The target was a DUF2470 domain-containing protein from Cyanophyceae.

Target sequence: MSEPITTTISDRICKHMNEDHSEAIVLYAKVFGNTPEAETAQMINIDPEGMNLSVQIKGETIPIRVTFDHPLKDAEDAHHTLIDMVKQARKS

Starting minibinder: EEEIELIEELAWKLIWYIAEGKSPKEIKKLLKKLIKALRRSGNKEAKKLVKRVIRWFLLSNDGGEGEEALEEIVELIEEILIEEEEEQ

Modelled complex:
Amino acid sequence: MSEPITTTISDRICKHMNEDHSEAIVLYAKVFGNTPEAETAQMINIDPEGMNLSVQIKGETIPIRVTFDHPLKDAEDAHHTLIDMVKQARKS
Amino acid sequence: EEEIELIEELAWKLIWYIAEGKSPKEIKKLLKKLIKALRRSGNKEAKKLVKRVIRWFLLSNDGGEGEEALEEIVELIEEILIEEEEEQ
Repeated sequence: MSEPITTTISDRICKHMNEDHSEAIVLYAKVFGNTPEAETAQMINIDPEGMNLSVQIKGETIPIRVTFDHPLKDAEDAHHTLIDMVKQARKS
Repeated sequence: EEEIELIEELAWKLIWYIAEGKSPKEIKKLLKKLIKALRRSGNKEAKKLVKRVIRWFLLSNDGGEGEEALEEIVELIEEILIEEEEEQ
């Protein structure tokens, strides 16, 4: 059975993304969060419907919400979805 | 319990490494850590996760660059999958 995205799973996904894929998070903010001025960004949490980002623009931090095109079923689905999104963002 | 969390995090890193086209050397190093942790754990659900990641990896590298290092990785993977089947 797939494990749902609990708070613990969200924190672990965010840690992975913030540590290893910080550039992808900026792209999510720029492309899917409609914030082309984003300079840096962090993933604060993720849930089945979307993710909340903390985005830095000229030293200011703003919150950005990005929604997914389907409800995430588990952490594996989250990672595949995040991969698809960064690939889309790079092609834009 | 700590080993299970490690296994899950290594599997997530592996998914991303494969998708980002990381070198076969980097993938092999990560996979060795994952296999070692999986053997210590004996956890059935962690094994299922790793098998799904491995299967996805094999399908994704169909046009495979770095085939020589990949063959060593495949041999390690096959040993684990064969052991699983014999227990089932």

All structures and binding effects described here came from computation, and none was measured.

The first step was I15->T, in the binder's first helix. Where this swap was made, the binder's predicted affinity slipped. I15 had only grazed the target's H80 and I83, yet with threonine there the complex could not be modelled reliably. Threonine is smaller, more polar and less at home in a helix, so the isoleucine may have mattered as a hydrophobic support at the edge of the interface. The starting design remained the incumbent, the best design so far and the one on which the next swap was made.

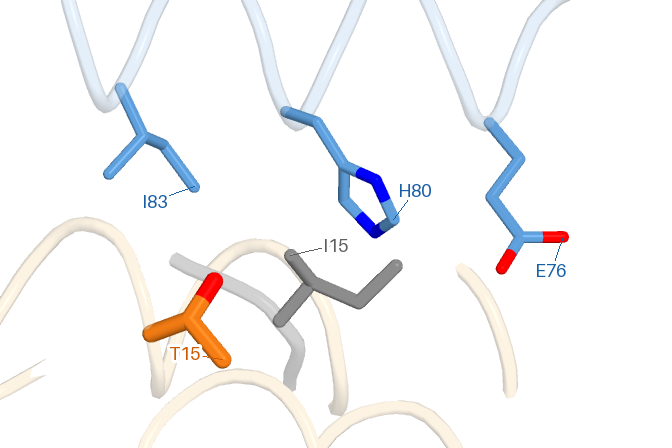
I15->T near the target's E76, H80 and I83, with the old side chain in gray, the new one in orange and target residues in blue. Only one of the repeated predictions is pictured each time, with dashes for its possible hydrogen bonds; the text counts only contacts that most of the models share.

The next step tried I15->W at the same position. Its effect on predicted binding was negative. Again the light contact with the target's H80 and I83 gave way to an uncertain binding mode. With both a small polar residue and a bulky aromatic one falling short, the position seemed to suit a hydrophobic side chain of moderate size. I15 was kept.

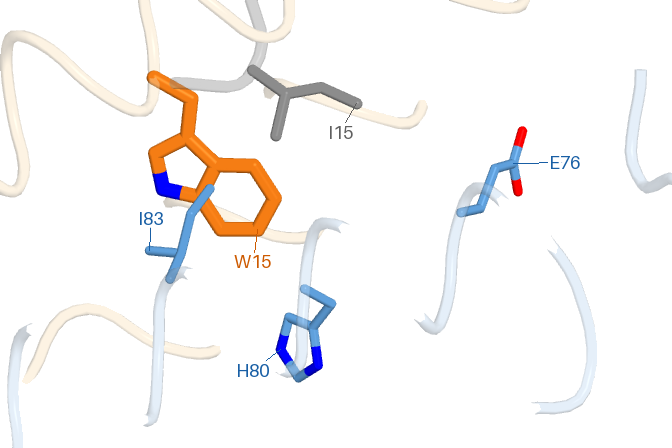
I15->W beside the target's E76, H80 and I83.

Following R52->A, in the binder's third helix, the complex was predicted to be less stable. R52 had formed a salt bridge with the target's E76, and alanine has neither the charge nor the reach to replace it. No dependable arrangement emerged for the variant. The charge pair plausibly helped to locate this helix on the target, and the arginine stayed.

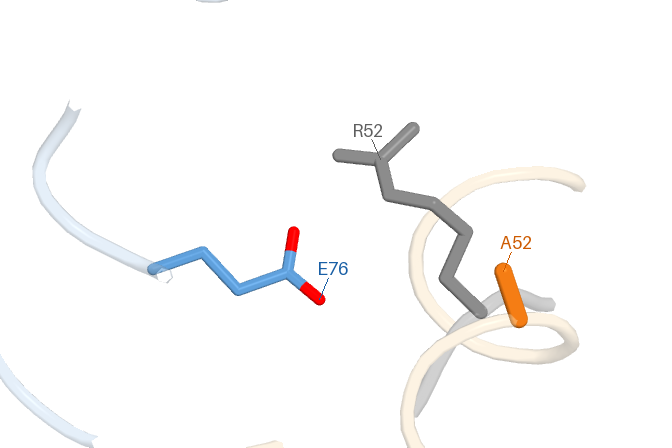
R52->A and the target's E76, with the variant superposed on the earlier design's pose.

Introducing E20->Q into the binder's first helix lowered its computed affinity. E20 had made a salt bridge with the target's R90, whereas the variant's placement was left in doubt. Glutamine keeps nearly the same size and shape while giving up the negative charge, which suggested that the carboxylate itself was useful here. The swap was dropped.

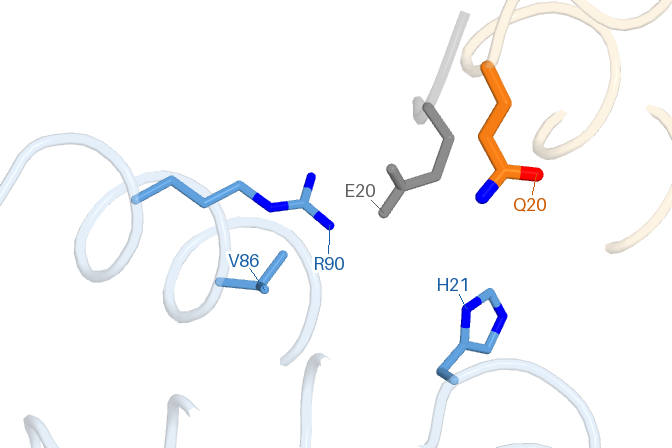
E20->Q with the target's H21, V86 and R90, the variant overlaid on the earlier design's pose.

Judged against the incumbent, the E20->P variant's modelled hold on the target was much looser. This swap also removed the charge that had paired with the target's R90, and it too gave no trustworthy model of the complex. Proline additionally lacks a backbone NH and tends to disrupt helices, which may explain why it cost more than glutamine. E20 was retained.

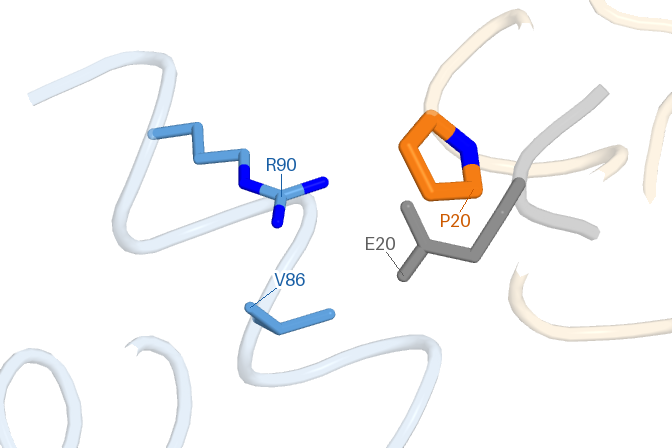
E20->P next to the target's V86 and R90.

Under W16->M, in the binder's first helix, interaction with the target was predicted to be favoured. The tryptophan had lain against the target's H16, M17, H21, L82, I83 and V86 and hydrogen-bonded to its H79. Methionine gave up the contacts with the target's H16 and H79 but kept the rest of this largely hydrophobic patch. Nearby, the binder's E9 gained packing and a hydrogen bond with the target's H16, and the binder's K13 came to rest against the target's D20. A slimmer, flexible side chain probably filled the patch while letting the helix settle more comfortably. This variant became the incumbent.

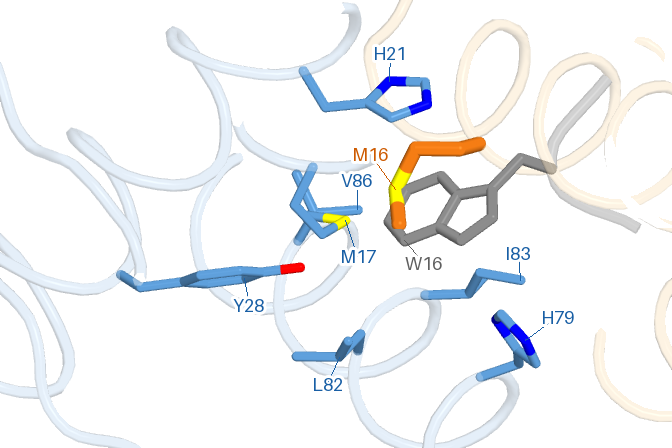
W16->M among the target's M17, H21, Y28, H79, L82, I83 and V86.

Where W12->F was made, about one helical turn from the new methionine, predicted affinity climbed. In the incumbent, W12 had contacted the target's H79, H80 and I83. Phenylalanine kept H79 and I83, left H80, and reached the target's H16 and M17. The binder's I4 also met the target's R12, while the binder's E5 lost its salt bridge to that arginine and its E9 let go of the target's H16. The gain despite those polar losses suggested that the smaller ring fitted better between the target's helices. F12 was carried forward along with M16.

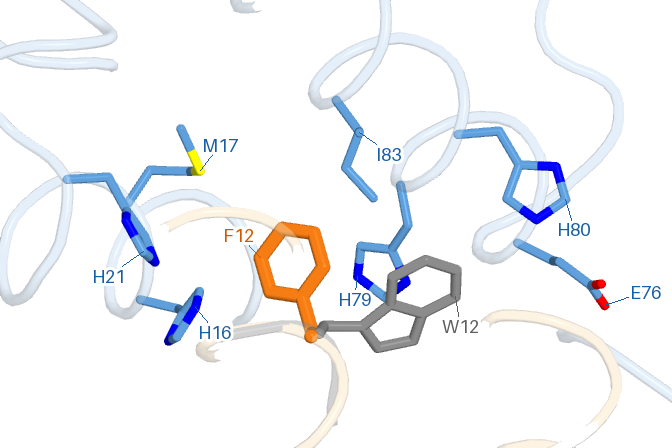
W12->F with the target's H16, M17, H21, E76, H79, H80 and I83.

The effect of W56->Y, in the binder's third helix, on computed binding was strongly negative. W56 had spread across the target's H80, I83 and D84, while tyrosine made no lasting contact. The binder's I4 and F12 also lost touch with the target's R12 and H16, respectively. New contacts from the binder's E9 to the target's H16, and a backbone hydrogen bond between the binder's A19 and the target's R90, did not compensate. This surface appeared to need the broad face of tryptophan, and W56 stayed.

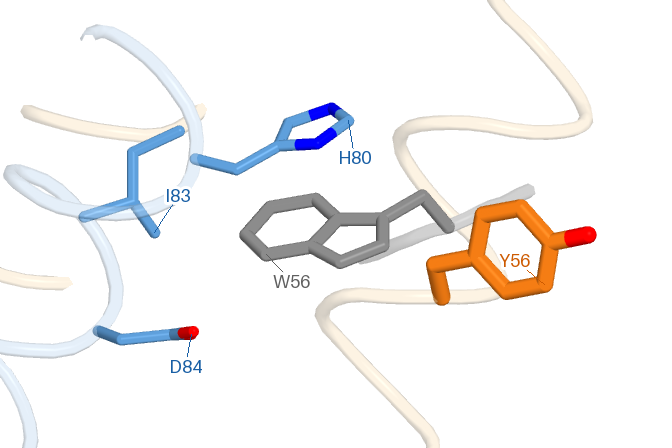
W56->Y opposite the target's H80, I83 and D84.

Following N61->D, in the loop after the binder's third helix, the modelled complex was far less stable. Both asparagine and aspartate only brushed the target's K87, so placing a negative charge near that lysine produced no salt bridge. At a distance, the binder's E5 regained packing and a salt bridge with the target's R12 as the binder's I4 lost contact with it. These small shifts did not explain so large a drop. The asparagine was kept.

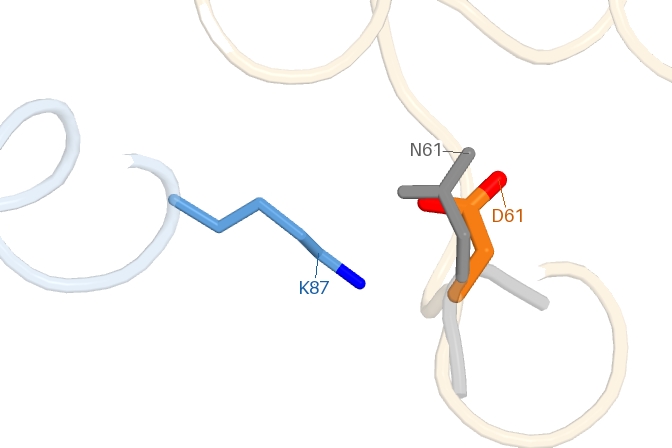
N61->D near the target's K87.

Introducing F12->L into the binder's first helix sharply lowered its predicted affinity. F12 had sat among the target's H16, M17, H79 and I83, and with leucine no clear binding mode was found. Leucine is hydrophobic but has no flat ring to lay against histidines. Since phenylalanine had also beaten tryptophan, the site seemed to prefer a compact aromatic side chain. The incumbent kept F12.

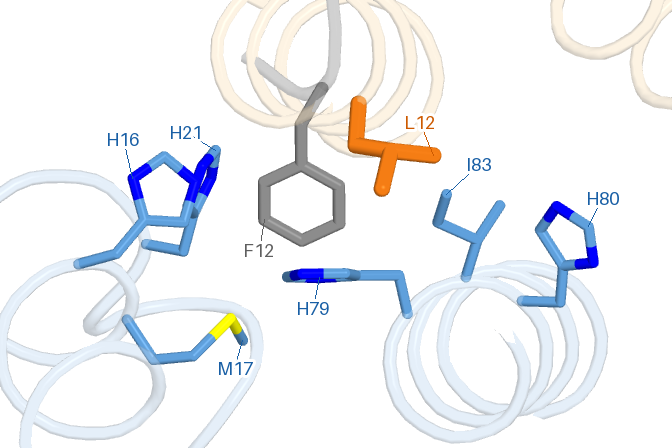
F12->L amid the target's H16, M17, H21, H79, H80 and I83.

Judged against the incumbent, the W56->R variant's predicted hold was looser. Arginine still lay against the target's H80 and formed a salt bridge with its D77, but abandoned the tryptophan's contacts with the target's I83 and D84. Elsewhere, the target's R12 exchanged packing with the binder's I4 for a salt bridge with the binder's E5, and the binder's A19 gained a backbone hydrogen bond with the target's R90. The new charge pair with D77 may have made the loss milder than with tyrosine, but it apparently could not replace the coverage of the large ring. The swap was not adopted.

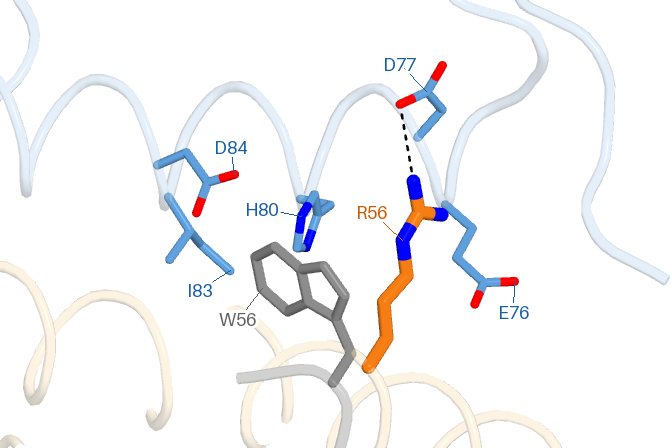
W56->R with the target's E76, D77, H80, I83 and D84.

Under E65->D, in a binder loop, interaction with the target was predicted to be disfavoured. E65 had been just within reach of the target's R90, and the shorter aspartate made no consistent contact. The binder's I4 and F57 also came away from the target's R12 and K87, respectively. Because the charge was unchanged, side-chain length or the shape of the loop may have mattered, although the original contact was faint. E65 remained.

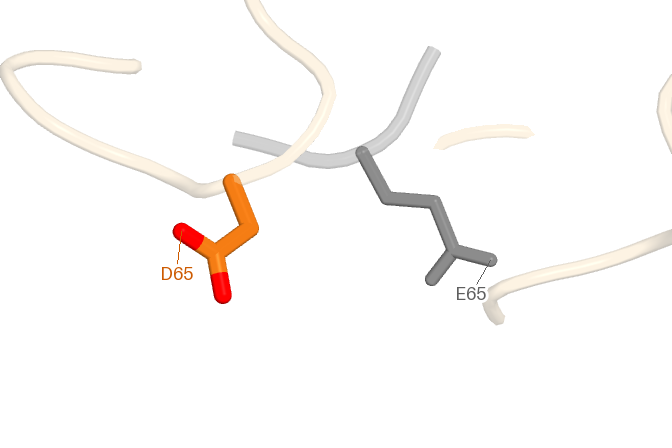
E65->D with the old binder superposed on the new pose and no target residue close enough to be drawn.

Where K22->M was made, in the loop after the binder's first helix, computed affinity fell steeply. K22 had formed a salt bridge with the target's E23. Methionine, similarly long but uncharged, found no stable partner. The binder's I4 and F57 lost their contacts with the target's R12 and K87, while the binder's E5 paired with R12 and its E8 met the target's H79. The likeliest reading was that the lysine's charge secured this edge of the interface, and K22 was kept.

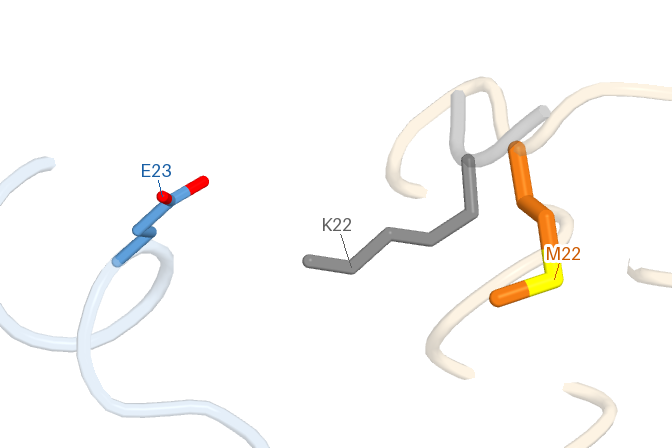
K22->M facing the target's E23.

The effect of E20->T on predicted binding was strongly negative. In this incumbent, the binder's E20 hydrogen-bonded to the target's H21 and rested against both H21 and the target's A24. With threonine, the binder could not be placed with any certainty. Threonine is short and branched close to the backbone, so it probably could not reach the same partners and suited the helix less well. Like glutamine and proline, it also lacked the carboxylate. The glutamate stayed.

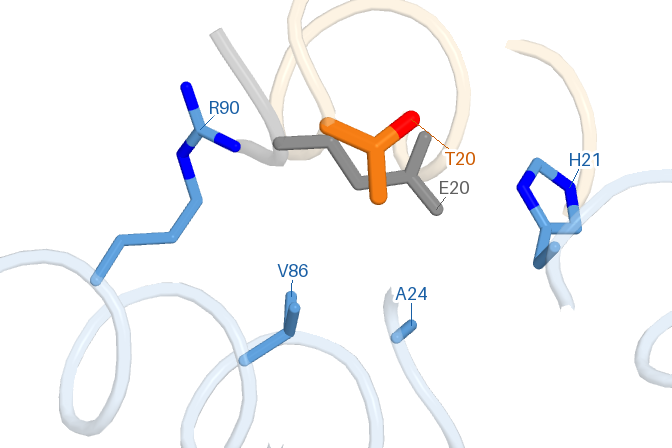
E20->T with the target's H21, A24, V86 and R90.

Following A19->E, in the binder's first helix, the complex was expected to be much less stable. A19 had been tucked against the target's K87. Although glutamate can pair with lysine, the variant yielded no convincing arrangement. The two proteins probably approached too closely here to admit a longer, charged side chain, so the alanine was retained.

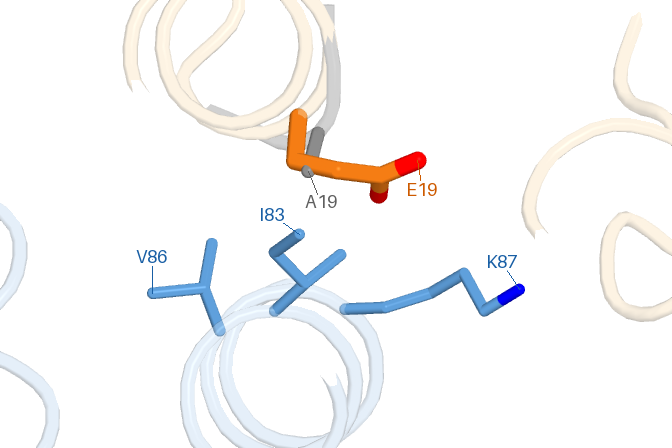
A19->E beside the target's I83, V86 and K87.

Introducing E65->K into the binder greatly lowered its modelled affinity. The glutamate's faint contact with the target's R90 disappeared, and lysine made no persistent contact of its own. The binder's I4, F12 and W56 lost the target's R12, H16 and D84, respectively, while its E9 picked up H16. Repulsion between the lysine and R90 could explain why reversing the charge cost more than shortening the side chain to aspartate. The incumbent was unchanged.

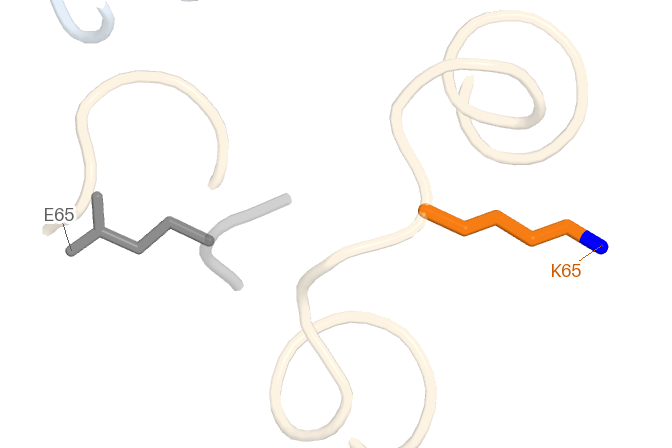
E65->K with the old binder overlaid on the new pose and no target residue near enough to appear.

Judged against the incumbent, the V53->F variant's predicted hold on the target was firmer. V53, in the binder's third helix, had scarcely reached the target's H80. Phenylalanine settled against both H80 and the target's I83. The binder's A19 gained a backbone hydrogen bond with the target's R90, and the binder's F57 lost contact with the target's K87. The larger ring seemed to fill space that valine had left open, extending the hydrophobic contact next to the binder's W56. This variant became the incumbent, carrying F12, M16 and F53.

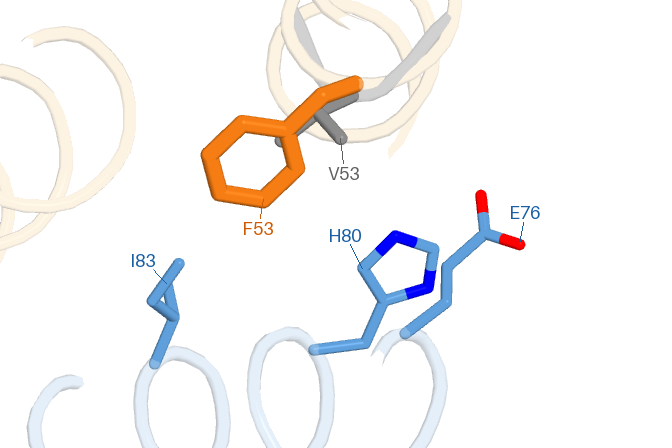
V53->F near the target's E76, H80 and I83.

Under W56->Y, now made with F53 in place, interaction with the target was predicted to be heavily disfavoured. This time tyrosine did lie against the target's H80 and D84 and hydrogen-bonded to D84, but it missed the target's I83, which tryptophan had covered. The binder's F53 and F57 gained contacts with the target's H79 and K87, respectively. Every replacement tried at position 56 had lost I83, which suggested that covering this hydrophobic residue was worth more than an added polar bond. W56 was kept.

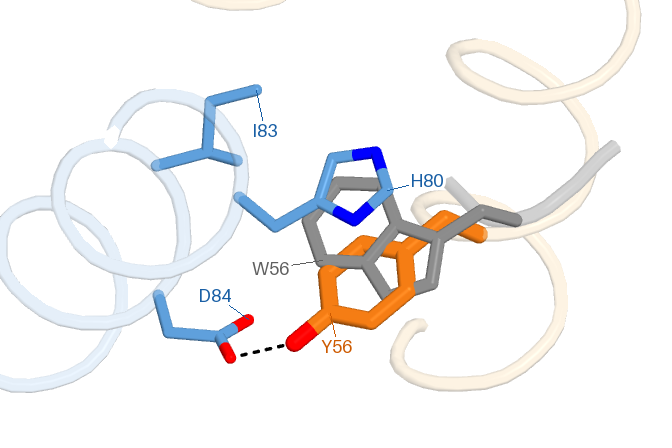
W56->Y with the target's H80, I83 and D84.

The best design overall combined W12->F, W16->M and V53->F. It was predicted to bind far better than the starting design, and its interface was modelled with confidence.

Final minibinder: EEEIELIEELAFKLIMYIAEGKSPKEIKKLLKKLIKALRRSGNKEAKKLVKRFIRWFLLSNDGGEGEEALEEIVELIEEILIEEEEEQ

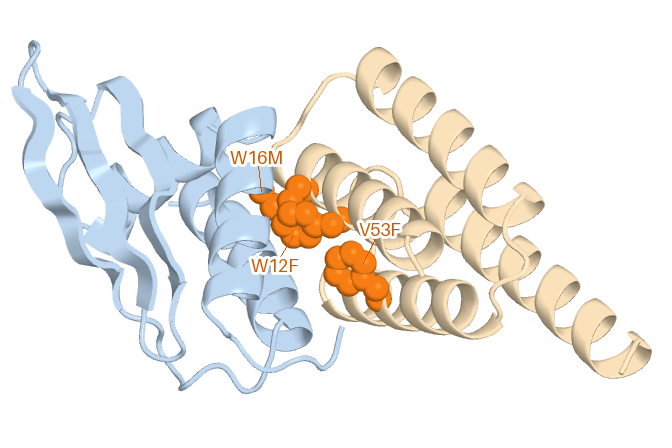
The whole final complex, with the target in pale blue, the binder in pale orange and the side chains that differ from the start as orange spheres.

Taken together, the predictions favoured a binder that covered the target's M17, I83 and V86 and the neighbouring H21, H79 and H80 with well-fitted hydrophobic side chains. On the binder's first helix, that meant a compact aromatic ring at 12, isoleucine at 15, flexible methionine at 16 and small alanine at 19. On its third helix, it meant phenylalanine at 53 and tryptophan at 56, both lying over the target's H80 and I83. Around this core, the predictions favoured positive charges at binder positions 22 and 52, facing the target's E23 and E76, and glutamate at 20, near the target's H21 and R90. The binder's loop residues N61 and E65 were best left alone, although their light contacts did not fully explain why.

The predictions argued against tryptophan at binder positions 12, 15 and 16, against losing the ring at 12, against a long charged residue at 19, and against neutralising the charged residues at the rim. They also disfavoured giving up the tryptophan at 56 in exchange for a salt bridge or hydrogen bond.